Mutating a helical minibinder against a Flavobacterium PepSY-like protein

The starting design was a 93-residue helical minibinder that lay against its target mainly along its third helix, with some help from its second. The target was a beta-lactamase-inhibitor-like PepSY-like domain-containing protein from Flavobacterium. All structures and binding effects described here were computed, not measured.

Target sequence: MRNLILSIAFILGMNVFAQDIKNVTLETIPVEVSFAFQNQFPNSTAEWRSNYQGNDDEQLVFIGTFKINSIQNAVIYDKEGIFQALETSITTSQLPISIQKYMSANYPKNPIRSVSKTINNKTKVIYEVGIIRGTLFYDLVFNGDGDFLQMVEKH

Starting binder: DIEELAEELEEIFDKAIDVLEEVEENGKFKGMSKEEFIEIIDEILEDYLEVVEEYEEAAEEDEDFEEYFKKFIKEYSNYQARLLILRNLVESQ

Along the binder's third helix, Ala81, Leu84 and Ile85 covered a mostly hydrophobic patch formed by target Gln40, Phe41, Phe83 and Ile119. Around them, binder Ser77 and Gln80 hydrogen bonded to the backbone of target Phe83 and Asn121, respectively, and binder Asn78 and Arg82 met target Gln40. From the second helix, Leu45 and Leu49 rested on target Thr123 and Lys122. Every mutation below was made in the binder, on top of the running best.

The first design, Gln80His+Arg82Ser, came back with far lower predicted affinity than the start. His80 still leaned on target Asn121 but lacked the glutamine's hydrogen bond to its backbone, and the short Ser82 hardly reached target Gln40. The binder also adopted a different pose, perhaps because two supports had weakened at once.

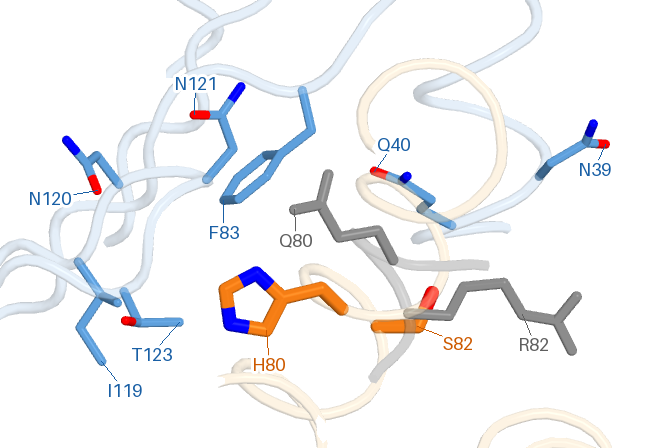
Gln80His+Arg82Ser near target Gln40 and Asn121, with old side chains in gray, new ones in orange and target residues in blue, as in all the close-ups. In every panel, a dashed line is a polar contact in that particular model; the text counts only contacts that most of the models share.

Modeled next was Gln80Lys+Ser92Asn, which appeared to impair binding severely. No reliable placement of the binder emerged, so there were no new contacts to read. Lysine lacks the amide that had bonded to target Asn121, while Ser92 had only grazed target Gln94, making position 80 the likelier culprit.

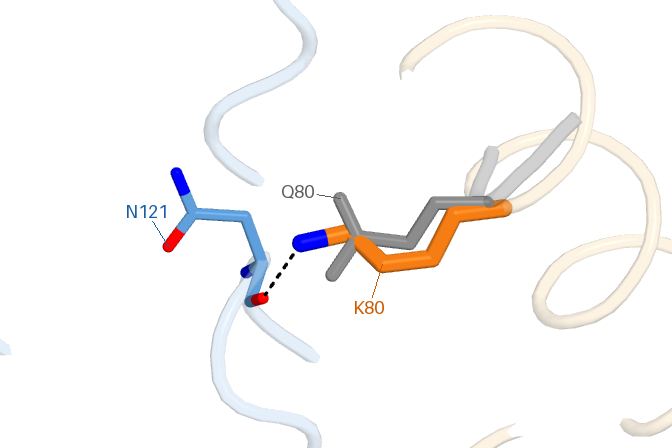
Gln80Lys beside target Asn121.

With Ala81Leu+Ile85Glu, predicted affinity fell sharply. Leu81 reached more of the target than alanine had, adding Phe41 and Leu86 to Gln40 and Phe83. Glu85 kept target Phe41 but lost Gln40. Stripping water from a carboxylate beside an aromatic ring is costly and may have outweighed the extra contact, though leucine could also have crowded the site.

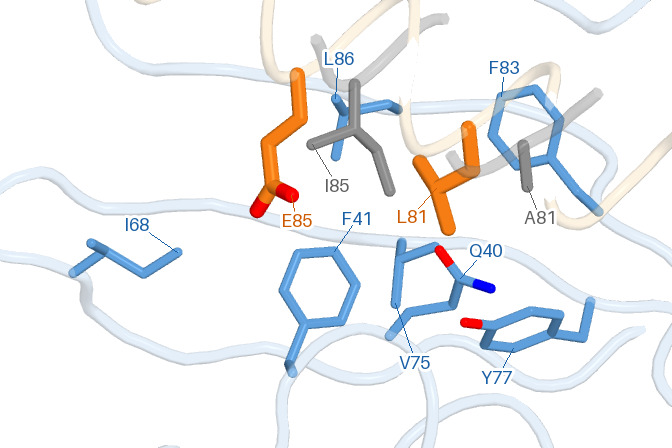
Ala81Leu+Ile85Glu among target Gln40, Phe41, Phe83 and Leu86.

The Phe13Met+Tyr76Phe variant's affinity probably stayed about level with the running best. Neither position, in the first and third helices respectively, touched the target consistently before or after. Binder Asn78 lost its hydrogen bond to target Gln40 at no evident cost. The starting design remained the running best.

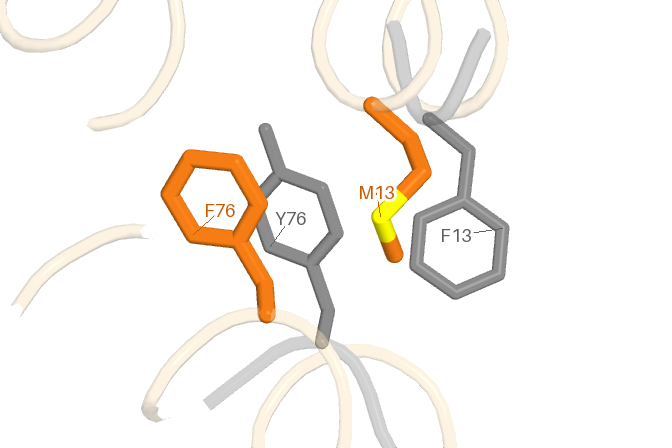
Phe13Met+Tyr76Phe, with no target residue near enough to draw.

For Ser77Val+Ile85Trp, the prediction was much weaker binding. Serine had sat against target Ile82 and bonded to the Phe83 backbone, whereas valine, with no hydroxyl, only brushed both. Trp85 kept target Phe41 and traded Gln40 for Ile68. The pose shifted, which could reflect the missing hydrogen bond, the bulky indole or both.

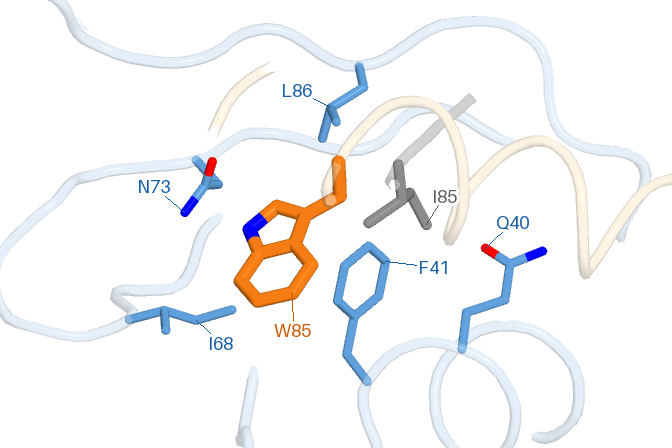
Ile85Trp near target Gln40, Phe41 and Ile68.

In the model, Leu49Val+Gln80Phe appeared to impair binding. Val49 touched target Thr123 in place of Lys122, and Phe80 gave up Asn121 and its hydrogen bond to lie against target Phe83 and Thr123. Binder Leu45 and Ser77 also lost their hold on target Thr123 and Ile82. The ring's new contacts apparently did not repay these losses.

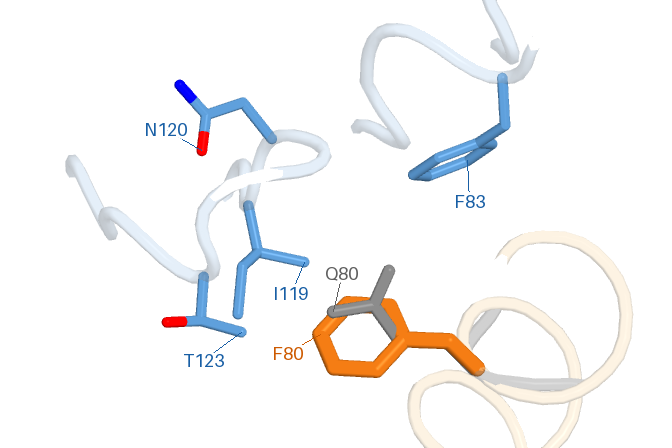
Gln80Phe near target Phe83 and Thr123, with the old binder laid onto the new pose.

Where Leu49Ile+Gln80Asn was made, computed affinity dropped steeply. Ile49 kept target Lys122 and added Thr123, but Asn80 had no lasting contact with the target. Asparagine carries the same amide as glutamine on a chain one carbon shorter, so it probably could not reach the target Asn121 backbone.

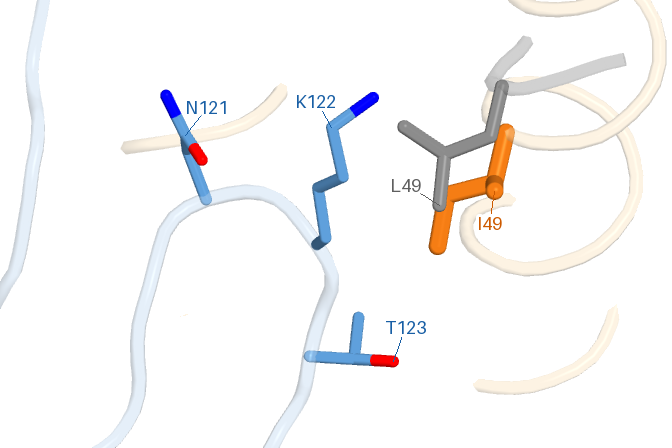
Leu49Ile beside target Asn121, Lys122 and Thr123.

The Asn78Leu+Ala81Gly variant's affinity probably sank below the running best. Leu78 exchanged the side-chain hydrogen bond to target Gln40 for a backbone one and spread over target Phe35, Ala36 and Asn39. Binder Ser77 gained a backbone bond to Gln40 too. Gly81, however, scarcely touched target Gln40 and Phe83. Losing the methyl group may have left a central gap, and glycine also tends to loosen a helix.

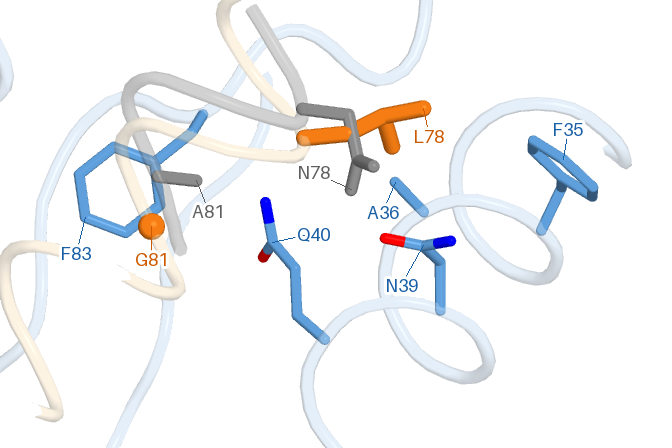
Asn78Leu+Ala81Gly near target Phe35, Ala36, Asn39, Gln40 and Phe83.

Ile73Val+Ser77Asn was also predicted to bind less well. Val73 lost a faint touch on target Ile82, while Asn77 kept both Ile82 and the bond to the target Phe83 backbone, and pressed against Phe83 as well. Nearby, binder Lys74 and Asn78 settled against target Ile82 and Gln40, and binder Ile85 traded Gln40 for Ile68. These contacts do not explain the decline.

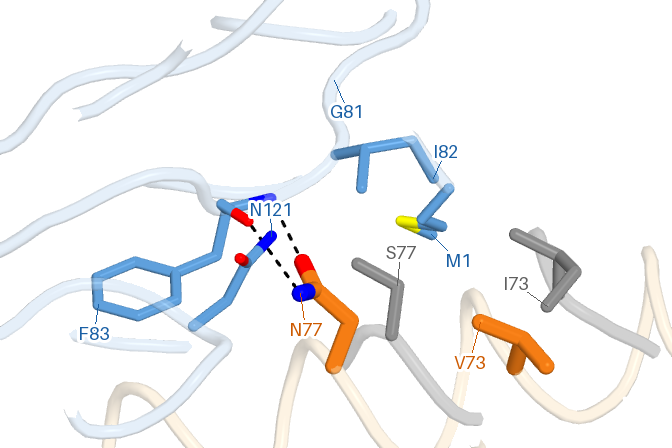
Ile73Val+Ser77Asn near target Gly81, Ile82 and Phe83.

Gln80Asn+Arg82Asp, when modeled, appeared to damage binding badly, and the binder found no dependable pose. The amide at 80 was again shortened, and the long arginine that had rested on target Gln40 became a short acid. Asn80 had now featured in two large predicted losses with different partners, which cast suspicion on it without clearing Asp82.

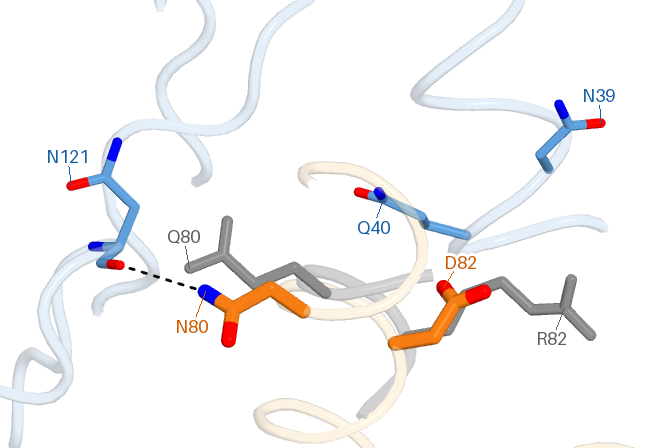
Gln80Asn+Arg82Asp near target Asn39, Gln40 and Asn121.

With Asn78Ala+Gln80Arg, expected affinity plunged. Again the binder could not be placed with confidence. The pair removed the amides that had bonded to target Gln40 and Asn121, and arginine may also have been unwelcome near target Lys122. The starting design still stood as the running best.

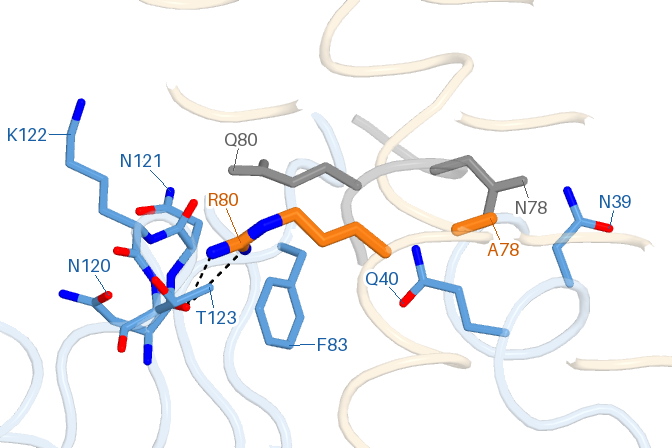
Asn78Ala+Gln80Arg near target Gln40, Asn121 and Lys122.

The Leu49Val+Ala81Pro variant's affinity probably rose above the running best. Val49 stayed on target Lys122, and Pro81 added target Phe41 to the Gln40 and Phe83 that alanine had touched. The pose shifted, bringing binder Gln80 onto target Phe83 and binder Leu84 onto Leu86, and giving Ser77 a backbone bond to Gln40. In exchange, binder Leu45 left target Thr123, Ile85 left Gln40, and Glu91 lost its salt bridge to Lys117.

Proline usually disrupts a helix, but here its compact ring may have fitted the aromatic patch and reseated its neighbors. Neither mutation was tested alone, so the credit belongs to the pair, and both were carried forward.

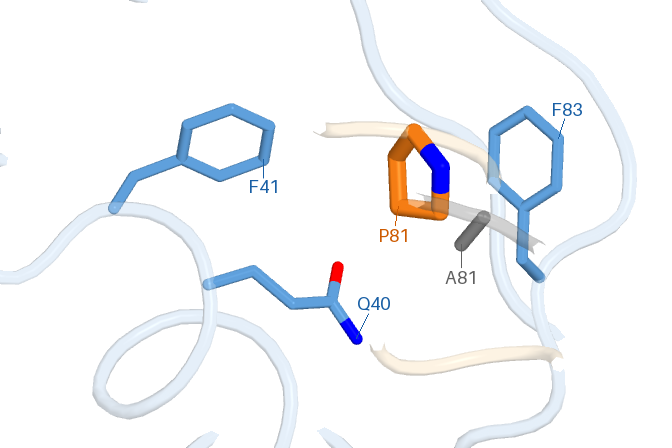
Ala81Pro against target Gln40, Phe41 and Phe83.

Adding Phe65Tyr+Phe69Leu gave a further rise in predicted affinity. Position 65 had no consistent target contact as either residue, and Leu69 lost the contact that phenylalanine had made with target Leu4. The contacts do not account for the gain, though a change in how the third helix sat within the binder is possible. This became the running best, now carrying four mutations.

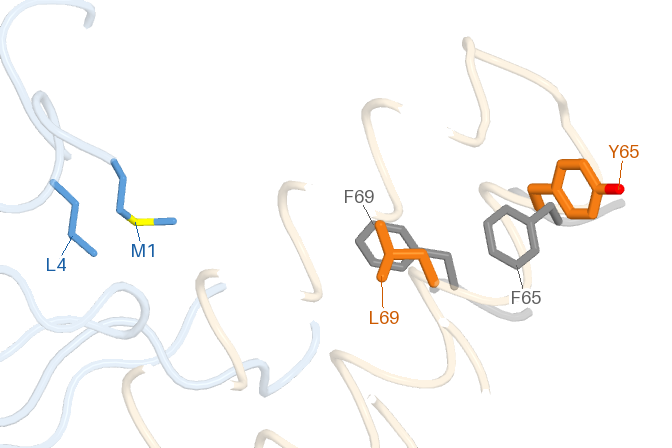
Phe65Tyr+Phe69Leu near target Met1 and Leu4.

The next model, Lys74Arg+Gln80Met, appeared to weaken binding. Arg74 replaced a hydrogen bond to the target Glu80 backbone with a salt bridge to that residue and leaned on target Ile82. Binder Glu56 gained a salt bridge to target Lys122. Met80 kept target Phe83 and Asn121 and added Thr123, but lost the bond to the Asn121 backbone. That bond may have been worth more than two salt bridges, which often contribute little when exposed to water.

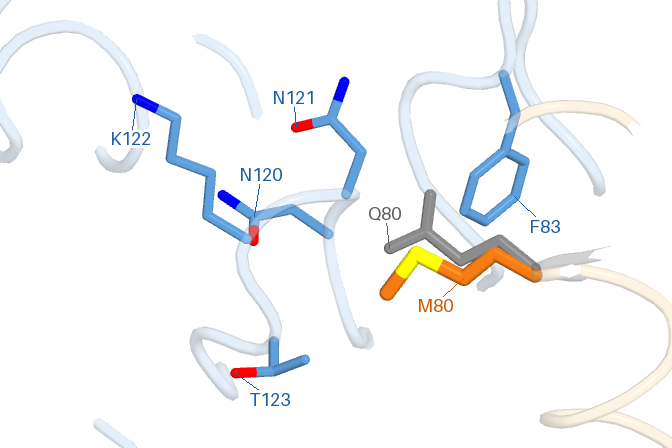
Gln80Met near target Phe83, Asn121 and Thr123.

Where Leu84Gln+Ser92Thr was made, predicted affinity fell a long way. Gln84 kept target Leu86 and Ile119 but lost Phe83, while Thr92 merely skimmed target Ile71 and Gln94. The pose shifted: binder Tyr48 engaged target Asn121 and Thr123, Val49 moved from Lys122 to Thr123, and Ser77 lost both Ile82 and its bond to the Phe83 backbone. A polar amide in the hydrophobic center seems the likelier cause.

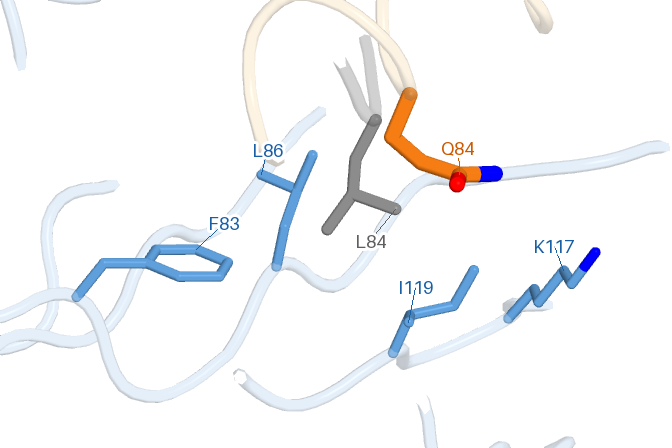
Leu84Gln among target Phe83, Leu86, Lys117 and Ile119.

The Gln80Met+Ile85Val variant's affinity probably slipped below the running best. Met80 again touched target Phe83 and Asn121 without the hydrogen bond, and the shorter Val85 kept target Phe41 and Leu86 but no longer reached Ile68. Binder Val49, Lys74 and Ser77 picked up contacts with target Thr123, Ile82 and Phe83, respectively, while Asn78 lost its bond to Gln40. Either mutation could have contributed.

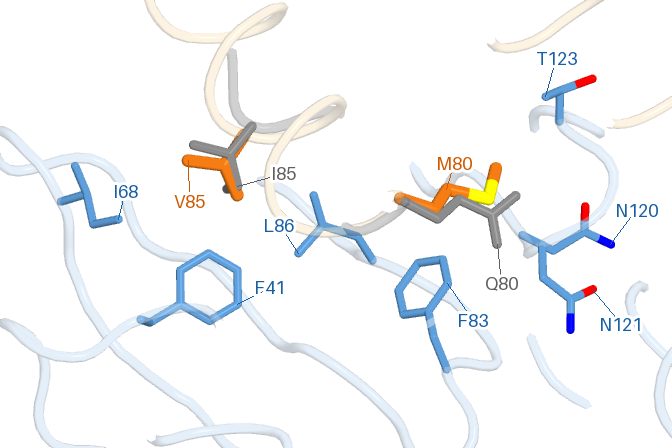
Gln80Met+Ile85Val near target Phe41, Ile68, Phe83, Leu86 and Asn121.

Glu53Leu+Leu89Lys returned a lower predicted affinity than the running best. On the second helix, Glu53 had formed a salt bridge with target Lys122, which Leu53 only grazed. Lys89 lost leucine's marginal contact with target Asn69. The missing charge pair is the more obvious explanation, although it was not isolated.

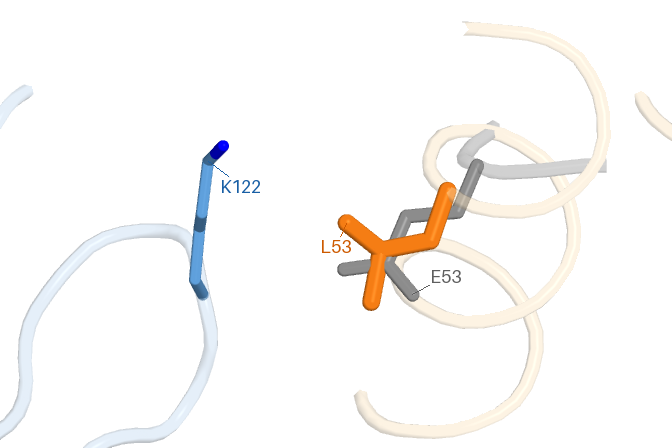
Glu53Leu beside target Lys122.

The best design overall carried Leu49Val+Phe65Tyr+Phe69Leu+Ala81Pro. It was predicted to bind far better than the start, with a confidently modeled interface in which binder Glu91 again paired with target Lys117.

Final binder: DIEELAEELEEIFDKAIDVLEEVEENGKFKGMSKEEFIEIIDEILEDYVEVVEEYEEAAEEDEDYEEYLKKFIKEYSNYQPRLLILRNLVESQ

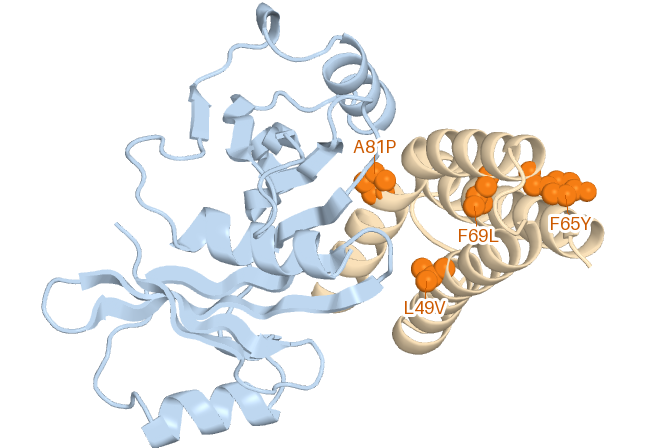
The whole final complex, with the target in pale blue, the binder in pale orange and the side chains that differ from the start as orange spheres.

For this target, the predictions favor a closely fitted hydrophobic center on the binder's third helix: compact Pro81 against target Gln40, Phe41 and Phe83, Leu84 against Phe83, Leu86 and Ile119, and Ile85 against Phe41, Ile68 and Leu86. Designs with glycine or leucine at 81, glutamine at 84, or glutamate, tryptophan or valine at 85 all fared worse.

Around that center, they favor polar side chains of the right length. Binder Gln80, bonded to the target Asn121 backbone, has the strongest case, since every design replacing it lost predicted affinity, whether the substitute was shorter, aromatic, basic or methionine. Small Ser77, bonded to the target Phe83 backbone, also looks worth keeping, as do, less certainly, Asn78 and Arg82 beside target Gln40. At the edge, the favored arrangement has binder Val49 and Glu53 meeting target Lys122, while Tyr65 and Leu69 came with a gain that no contact explained.

Because mutations came in pairs, these preferences for single positions are inferences. Taken together, the predictions argue against putting polar groups in the hydrophobic center, and against trading hydrogen bonds to the target's backbone for extra surface contact.